# An antibody Fv at a loop and helix surface of seal leptin

The starting design is an antibody Fv that sits across a long loop and the neighbouring helices of leptin from the harbour seal, Phoca vitulina. All structures and effects on binding described here are computed, and none is measured.

Leptin: VPIQRVQDDTKTLIKTIITRINDISPPQGVCSRPRVAGLDFIPRVQSVRTLSGMDQILATYQQILTSLQSRSVVQIANDLANLRALLRLLASAKSCPVPRARGSDTIKGLGNVLRASVHSAEVVALSRLKAALQDMLRQLDRNPGC

Starting design: VH: QVQLQESGPGLVKPSETLSLTCTVSGFDIQFYSWHWVRQAPGKGLEWLGVIYYYGETSYNTPFTSRLTISVDTSKNQFSLKLSSVTAADTAVYYCAREDDHYFDHWGQGTLVTVSS VL: EIVLTQSPDFQSVTPKEKVTITCRASQSVDDYLHWYQQKPDQSPKLLIKHASTLHSGIPSRFSGSGSGTDFTLTINSLEAEDAATYYCQQSDSDLYTFGQGTKLEIK

Here is the predicted structure of the unmutated complex.
């Protein structure tokens, strides 16, 4: 499969995920800010320069969304799995080394916080995920490394 | 509340290794990218390098052979080692947190003098 | 390497007046351009992120504009406390760079 086709499919899936997030969490008309205390474990947007880095961000979000056990985000978690598969295909098309499995790191306090703050965690996670995906769209045009 | 604090020897002999640690409180270090920036006396800011939250590093070109940045998640610390120092490495060294491409939190800075 | 050139290097300004500092990038950095303030013997402090977004807690007299290669930091009514050195910084590349700095003093 041509590398450009894989990259285009990856960008299309990212855009689809962003649209689905918007359908769950409308971007306007919500005046109240979610409580963010105790939610530092949810990554904020960071510089991502490599396909491996993109995969690791998405793995973290996949773990968070799966842990929410919320029907509203089940499709998003599945979409992240598919996006990660496309990123691995893109890395393979670039002859990147296969990333060494690092094992699943336990996110500190995830279970306790999610039991107490599921709605706030969902709102913050989807908002931060959307921002990370938008940044990944920009970075894909800059020919990211391995 | 996020706080960053640099620590390490203030005096290093030429040709030796400068070693600094940044201790982070109020936040789990593994979910952010962390930078070192320095400022020679009377000079501007110089970016040294980053350790990304996904474990990879990027170093400013003059330092690629001498600089190592690493993280210790169990201590919530990250560190800088700069080998083969000279008087030109005398500077205030800052650690900084990256959020959305910008540096939103900085340590207070620590002066390191390279002198015999 | 993306070189950021600030202008002017130094400016002495009367309180209450408008101050403009420019930053020119050697190639496009889109909106990955940020501004910092550094007072004597202090750490840098973020003012403006992504060219034009005011950071939380920063007074509204500060503003930023531009994209691509030409960027401007504006202080719309200079206060005595604004005497400091100002730096632009780009994050478009994994080789982050700062401008050389602009020192503001109060007349």

Numbering is sequential along each chain, and binder residues are marked VH or VL. The VH loops follow leptin from D40 to T50 and reach the helix bearing G53, Q56 and I57. Acidic VL residues pair with leptin R138 and R142 on another helix. In between, leptin R49 receives hydrogen bonds from both chains.

## The VH shoulder and the cradle around leptin R49

The first variant changes Y to I at position 54 of VH, and predicted affinity is far lower. This CDR-H2 tyrosine lies against leptin V48, G53 and Q56 and hydrogen-bonds to the backbone of R49. With isoleucine, the Fv cannot be placed reliably. A short, branched side chain probably replaces neither the broad ring nor its hydroxyl.

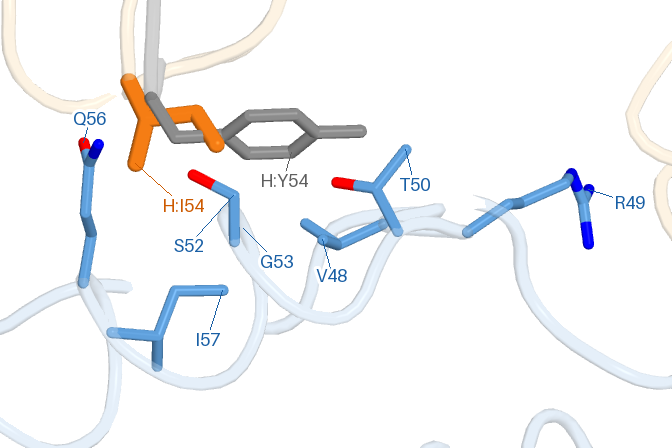
Y to I at VH position 54, with the old side chain gray, the new one orange and leptin residues, including V48, R49, G53 and Q56, blue. Only one of the repeated predictions is pictured each time, with dashes for its possible hydrogen bonds; only those that persist from model to model count as bonds in the text.

Changing F to R at position 31 of VH, in CDR-H1, is predicted to improve binding slightly. Phenylalanine rests on leptin F41 and I107, whereas the arginine residue hydrogen-bonds through its backbone to leptin Q46. Elsewhere, VL D30 and VL D92 gain salt bridges to leptin R138, and VH Y54 leaves leptin Q56. The benefit may owe more to this resettling than to the new side chain. The edit is kept.

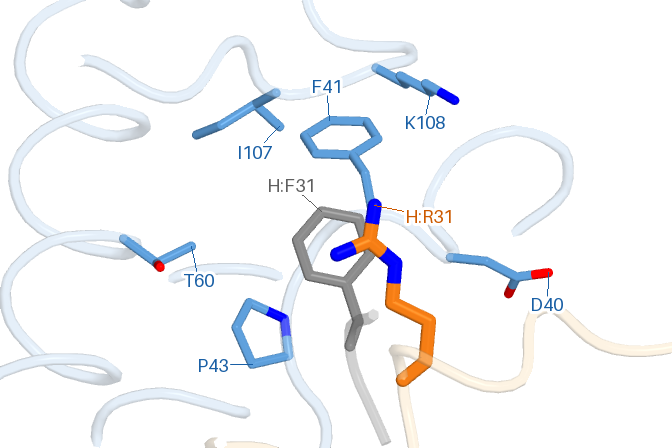
F to R at VH position 31, near leptin D40, F41, I107 and K108.

With S to I at position 93 of VL, predicted affinity falls far below that of the best design so far. The serine's backbone, in CDR-L3, hydrogen-bonds to leptin R49, while isoleucine only grazes leptin R142. VH Y52 and VL D92 also lose their hydrogen bonds to R49, and new CDR-H1 contacts with leptin F41 and K108 do not compensate. A bulky, branched residue may distort the backbone that cradles R49.

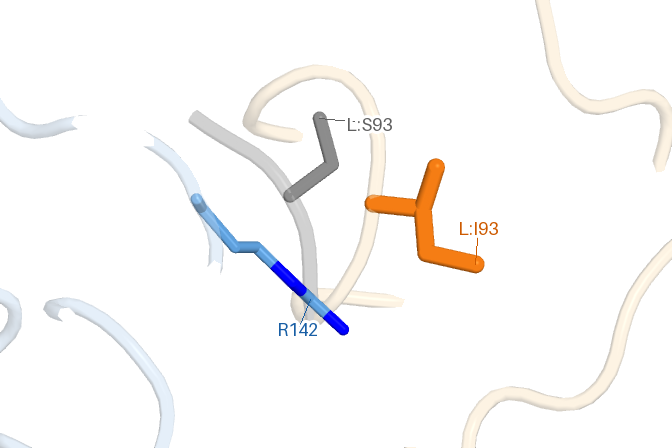
S to I at VL position 93, with leptin R142 and the earlier binder overlaid on the new pose.

An edit of E to Q at position 56 of VH, in CDR-H2, is predicted to impair binding. Glutamate both touches and hydrogen-bonds to leptin T50. Glutamine keeps the bond and adds leptin S52 as a partner, but loses the close packing. The hydrogen bond from VH Y52 to leptin R49 also goes, as does the salt bridge from VL D92 to leptin R138. A negative charge may simply suit this arginine-rich face better.

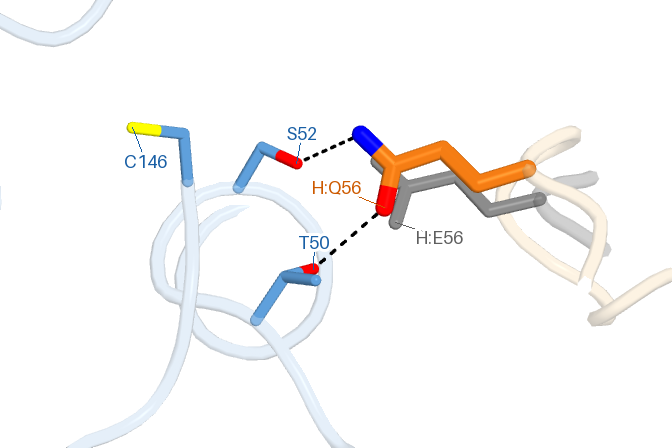
E to Q at VH position 56, beside leptin T50, S52 and C146.

## CDR-H3 and its neighbours along the leptin loop

Predicted affinity is higher after a change of H to Y at position 101 of VH. The CDR-H3 histidine hydrogen-bonds to leptin S47 and D135. Tyrosine fits against S47, R49 and D135 and hydrogen-bonds to D135, Q139 and the backbone of V48. Its longer reach appears to connect leptin's loop and helix more fully, and VL Y32 now bonds to leptin Q139 as well. VH Y101 joins VH R31 in the best design so far.

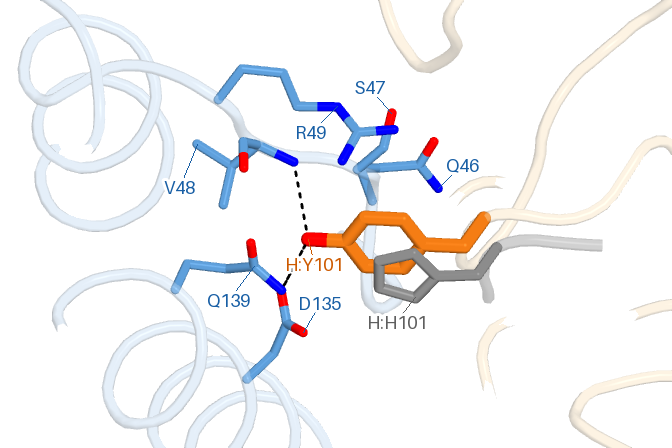
H to Y at VH position 101, among leptin S47, V48, R49, D135 and Q139.

The next variant, E to K at position 98 of VH, is predicted to impair binding severely. Glutamate hydrogen-bonds to leptin S47, and with lysine no dependable arrangement of the complex emerges. Lysine cannot accept that bond through its side chain, and its positive charge is probably unwelcome near a loop carrying R44 and R49.

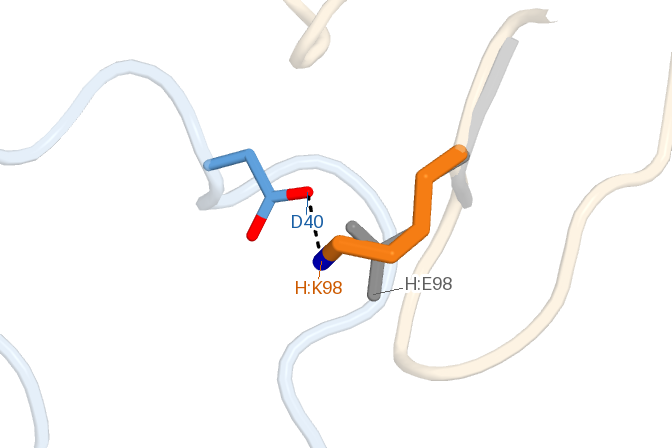
E to K at VH position 98, with leptin D40 and the earlier binder overlaid on the new pose.

Three VH edits come together: R to F at position 31, Y to I at position 54 and Y to R at position 101. Predicted affinity is far lower, and the binding mode is uncertain. The variant gives up VH R31, now against leptin F41, and the tyrosines that bond to the backbone of leptin V48 and R49. The edit at position 54 is damaging by itself, but the shares cannot be separated here.

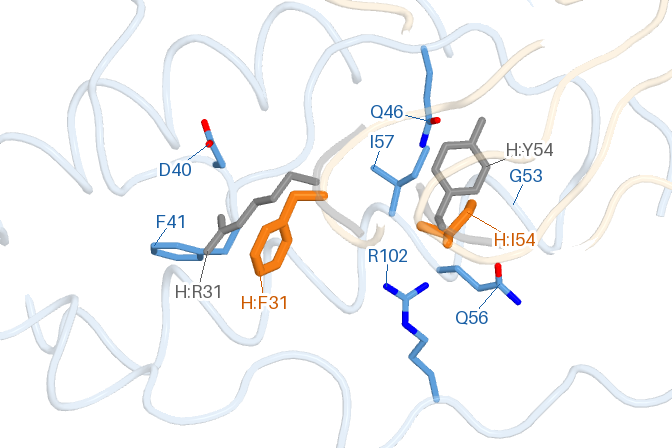
Y to I at VH position 54 and R to F at VH position 31, with leptin F41, Q46, Q56 and I57 and the earlier binder overlaid on the new pose.

Changing D to H at position 99 of VH lowers predicted affinity. Aspartate forms a salt bridge with leptin R44 and a hydrogen bond with Q46. Histidine instead leans on R44 and bonds to the backbone of V45. It stays in contact, but a mostly neutral ring seems a poor substitute for the charge pair.

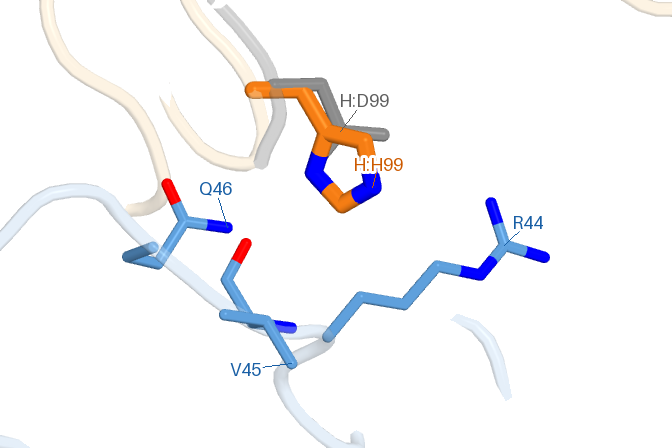
D to H at VH position 99, beside leptin R44, V45 and Q46.

In neighbouring CDR-H2, Y to A at position 53 of VH gives a much lower predicted affinity. Tyrosine covers leptin Q46 and I57 and bonds to the backbone of G53. The alanine variant has no well-defined placement, which suggests that a methyl group leaves too much of this space unfilled.

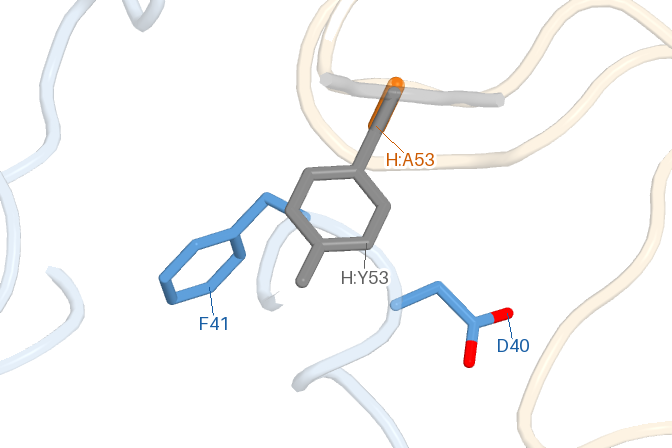
Y to A at VH position 53, with leptin D40 and F41 and the earlier binder overlaid on the new pose.

An edit of Y to M at position 101 of VH is predicted to impair binding greatly. The modelled complex is too uncertain to assign new contacts. Methionine offers bulk, but lacks the ring and polar groups with which tyrosine or histidine engages leptin S47 and D135, so hydrophobic size alone is probably insufficient here.

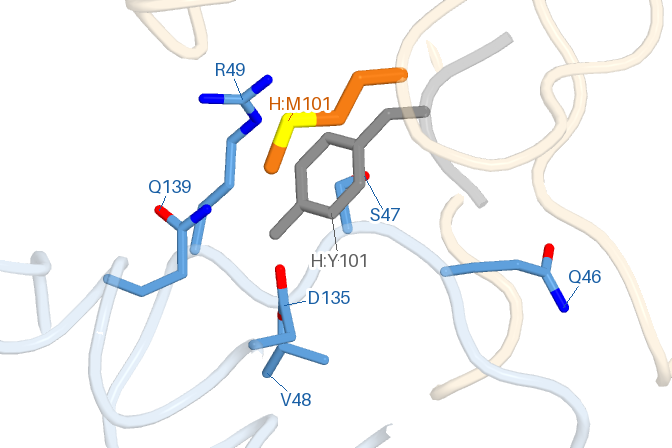
Y to M at VH position 101, among leptin S47, R49, D135 and Q139.

Another variant combines E to L at position 98 of VH, D to S at position 100 of VH and S to Q at position 93 of VL. Its predicted affinity is far lower. The original residues hydrogen-bond to leptin S47, V45 and R49 respectively, the latter two through their backbones. No trustworthy geometry results. The hold along the loop may be disturbed in several places, and no single edit can be blamed.

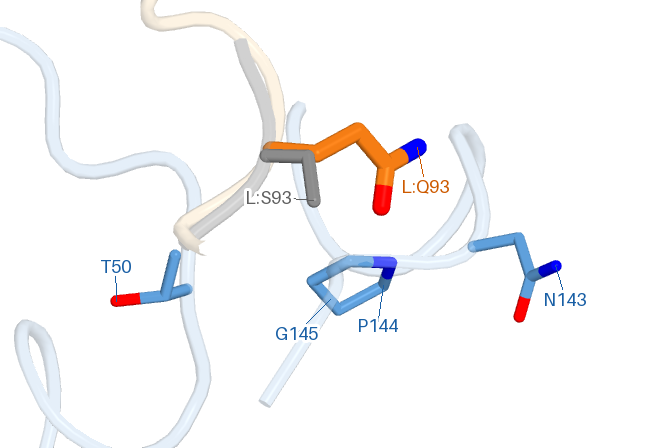
S to Q at VL position 93, with leptin T50, N143, P144 and G145 and the earlier binder overlaid on the new pose.

## The rim and centre of the interface

With L to T at position 95 of VL, predicted affinity is slightly higher. Neither residue makes lasting contact with leptin, so the contacts do not explain the gain. An indirect effect on the shape of CDR-L3 is possible. VL T95 is carried forward with VH R31 and VH Y101.

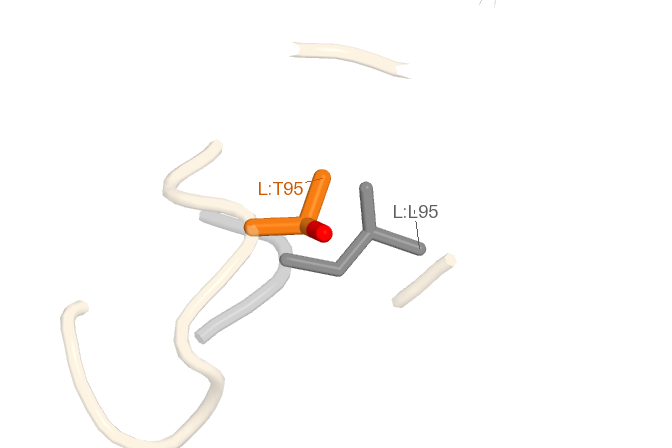
L to T at VL position 95, with no leptin residue near enough to be drawn.

Changing Y to W at position 32 of VH, in CDR-H1, is predicted to impair binding. Tyrosine lies against leptin R44, and tryptophan extends this contact to Q46. However, VH D99 loses its hydrogen bond to leptin Q46, and VH R31 no longer rests on leptin F41. The larger ring seems to gain surface at its neighbours' expense.

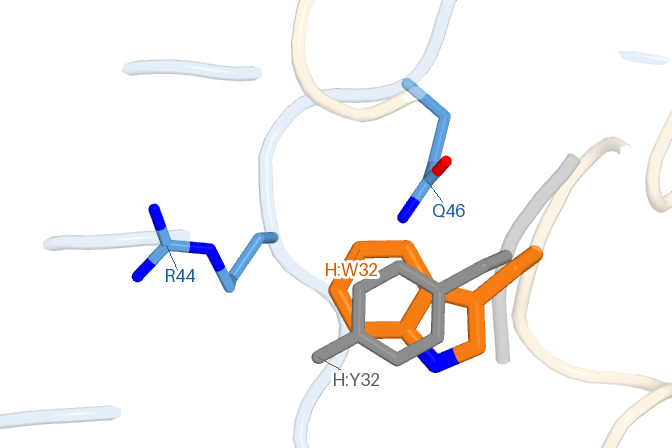
Y to W at VH position 32, beside leptin R44 and Q46.

A VH variant joins D to N at position 28, R to F at position 31 and Y to M at position 53. Together they are predicted to improve binding slightly. Position 28 has no persistent leptin contact before or after. The restored phenylalanine gives up arginine's bond to the leptin F41 backbone and settles on F41 and I107. Methionine lies against leptin P43 and Q46, where tyrosine meets Q46, I57 and T60, and VH Y54 takes up the contact with I57. Better nonpolar packing is a plausible cause, though no edit can be credited alone. All three are kept.

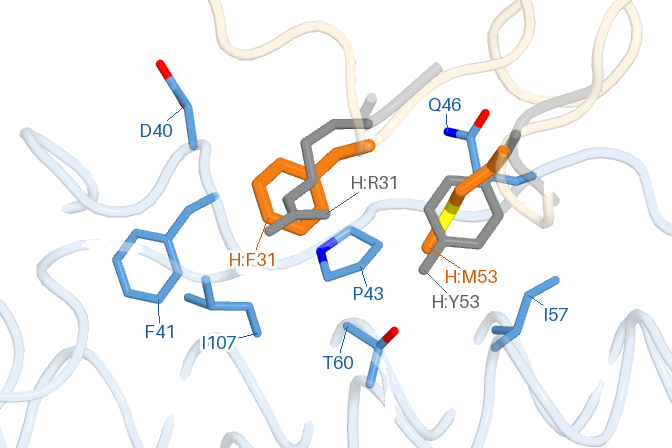
R to F at VH position 31 and Y to M at VH position 53, near leptin F41, P43, Q46, I57 and I107.

On this background, Y to R at position 101 of VH makes predicted affinity far lower. Arginine forms a salt bridge with leptin D135 and touches V45, but loses tyrosine's bonds to V48 and Q139 and brings positive charge close to R49. VH Y52 also lets go of leptin R49. Repulsion and the lost ring contacts probably outweigh the new salt bridge.

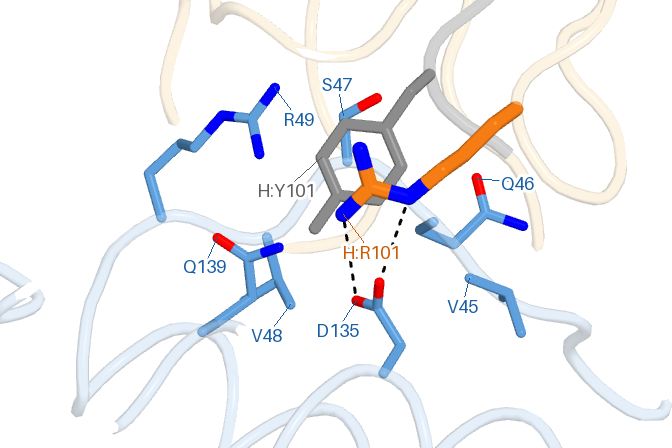
Y to R at VH position 101, among leptin V45, R49, D135 and Q139.

## The interface as a whole

The best design overall carries D to N at position 28, Y to M at position 53 and H to Y at position 101 in VH, with L to T at position 95 in VL. VH position 31 is again phenylalanine. Predicted affinity is far higher than at the start, and the interface is modelled with confidence.

Final design: VH: QVQLQESGPGLVKPSETLSLTCTVSGFNIQFYSWHWVRQAPGKGLEWLGVIYMYGETSYNTPFTSRLTISVDTSKNQFSLKLSSVTAADTAVYYCAREDDYYFDHWGQGTLVTVSS VL: EIVLTQSPDFQSVTPKEKVTITCRASQSVDDYLHWYQQKPDQSPKLLIKHASTLHSGIPSRFSGSGSGTDFTLTINSLEAEDAATYYCQQSDSDTYTFGQGTKLEIK

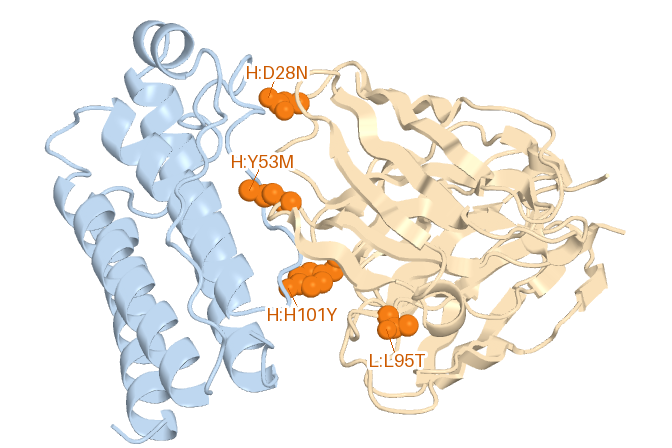
The final complex, with leptin pale blue, the Fv pale orange and the side chains that differ from the start as orange spheres.

The predictions favor a binder that follows leptin's loop from R44 to T50 and surrounds R49. Tyrosine is preferred at VH 101, where it spans loop and helix, and at VH 54, where it combines packing with a bond to leptin's backbone. Acidic side chains are favored at VH 56, 98 and 99, and a small serine at VL 93. The acidic VL residues facing leptin R138 and R142 look complementary, although they are never varied.

VH 53 appears to need bulk, from tyrosine or, alongside its accompanying edits, methionine, while VH 31 accepts phenylalanine or arginine. The predictions argue against positive charge at VH 98 or 101, nonpolar aliphatic replacements at VH 54 or 101, alanine at VH 53, and extra bulk at VH 32 or VL 93.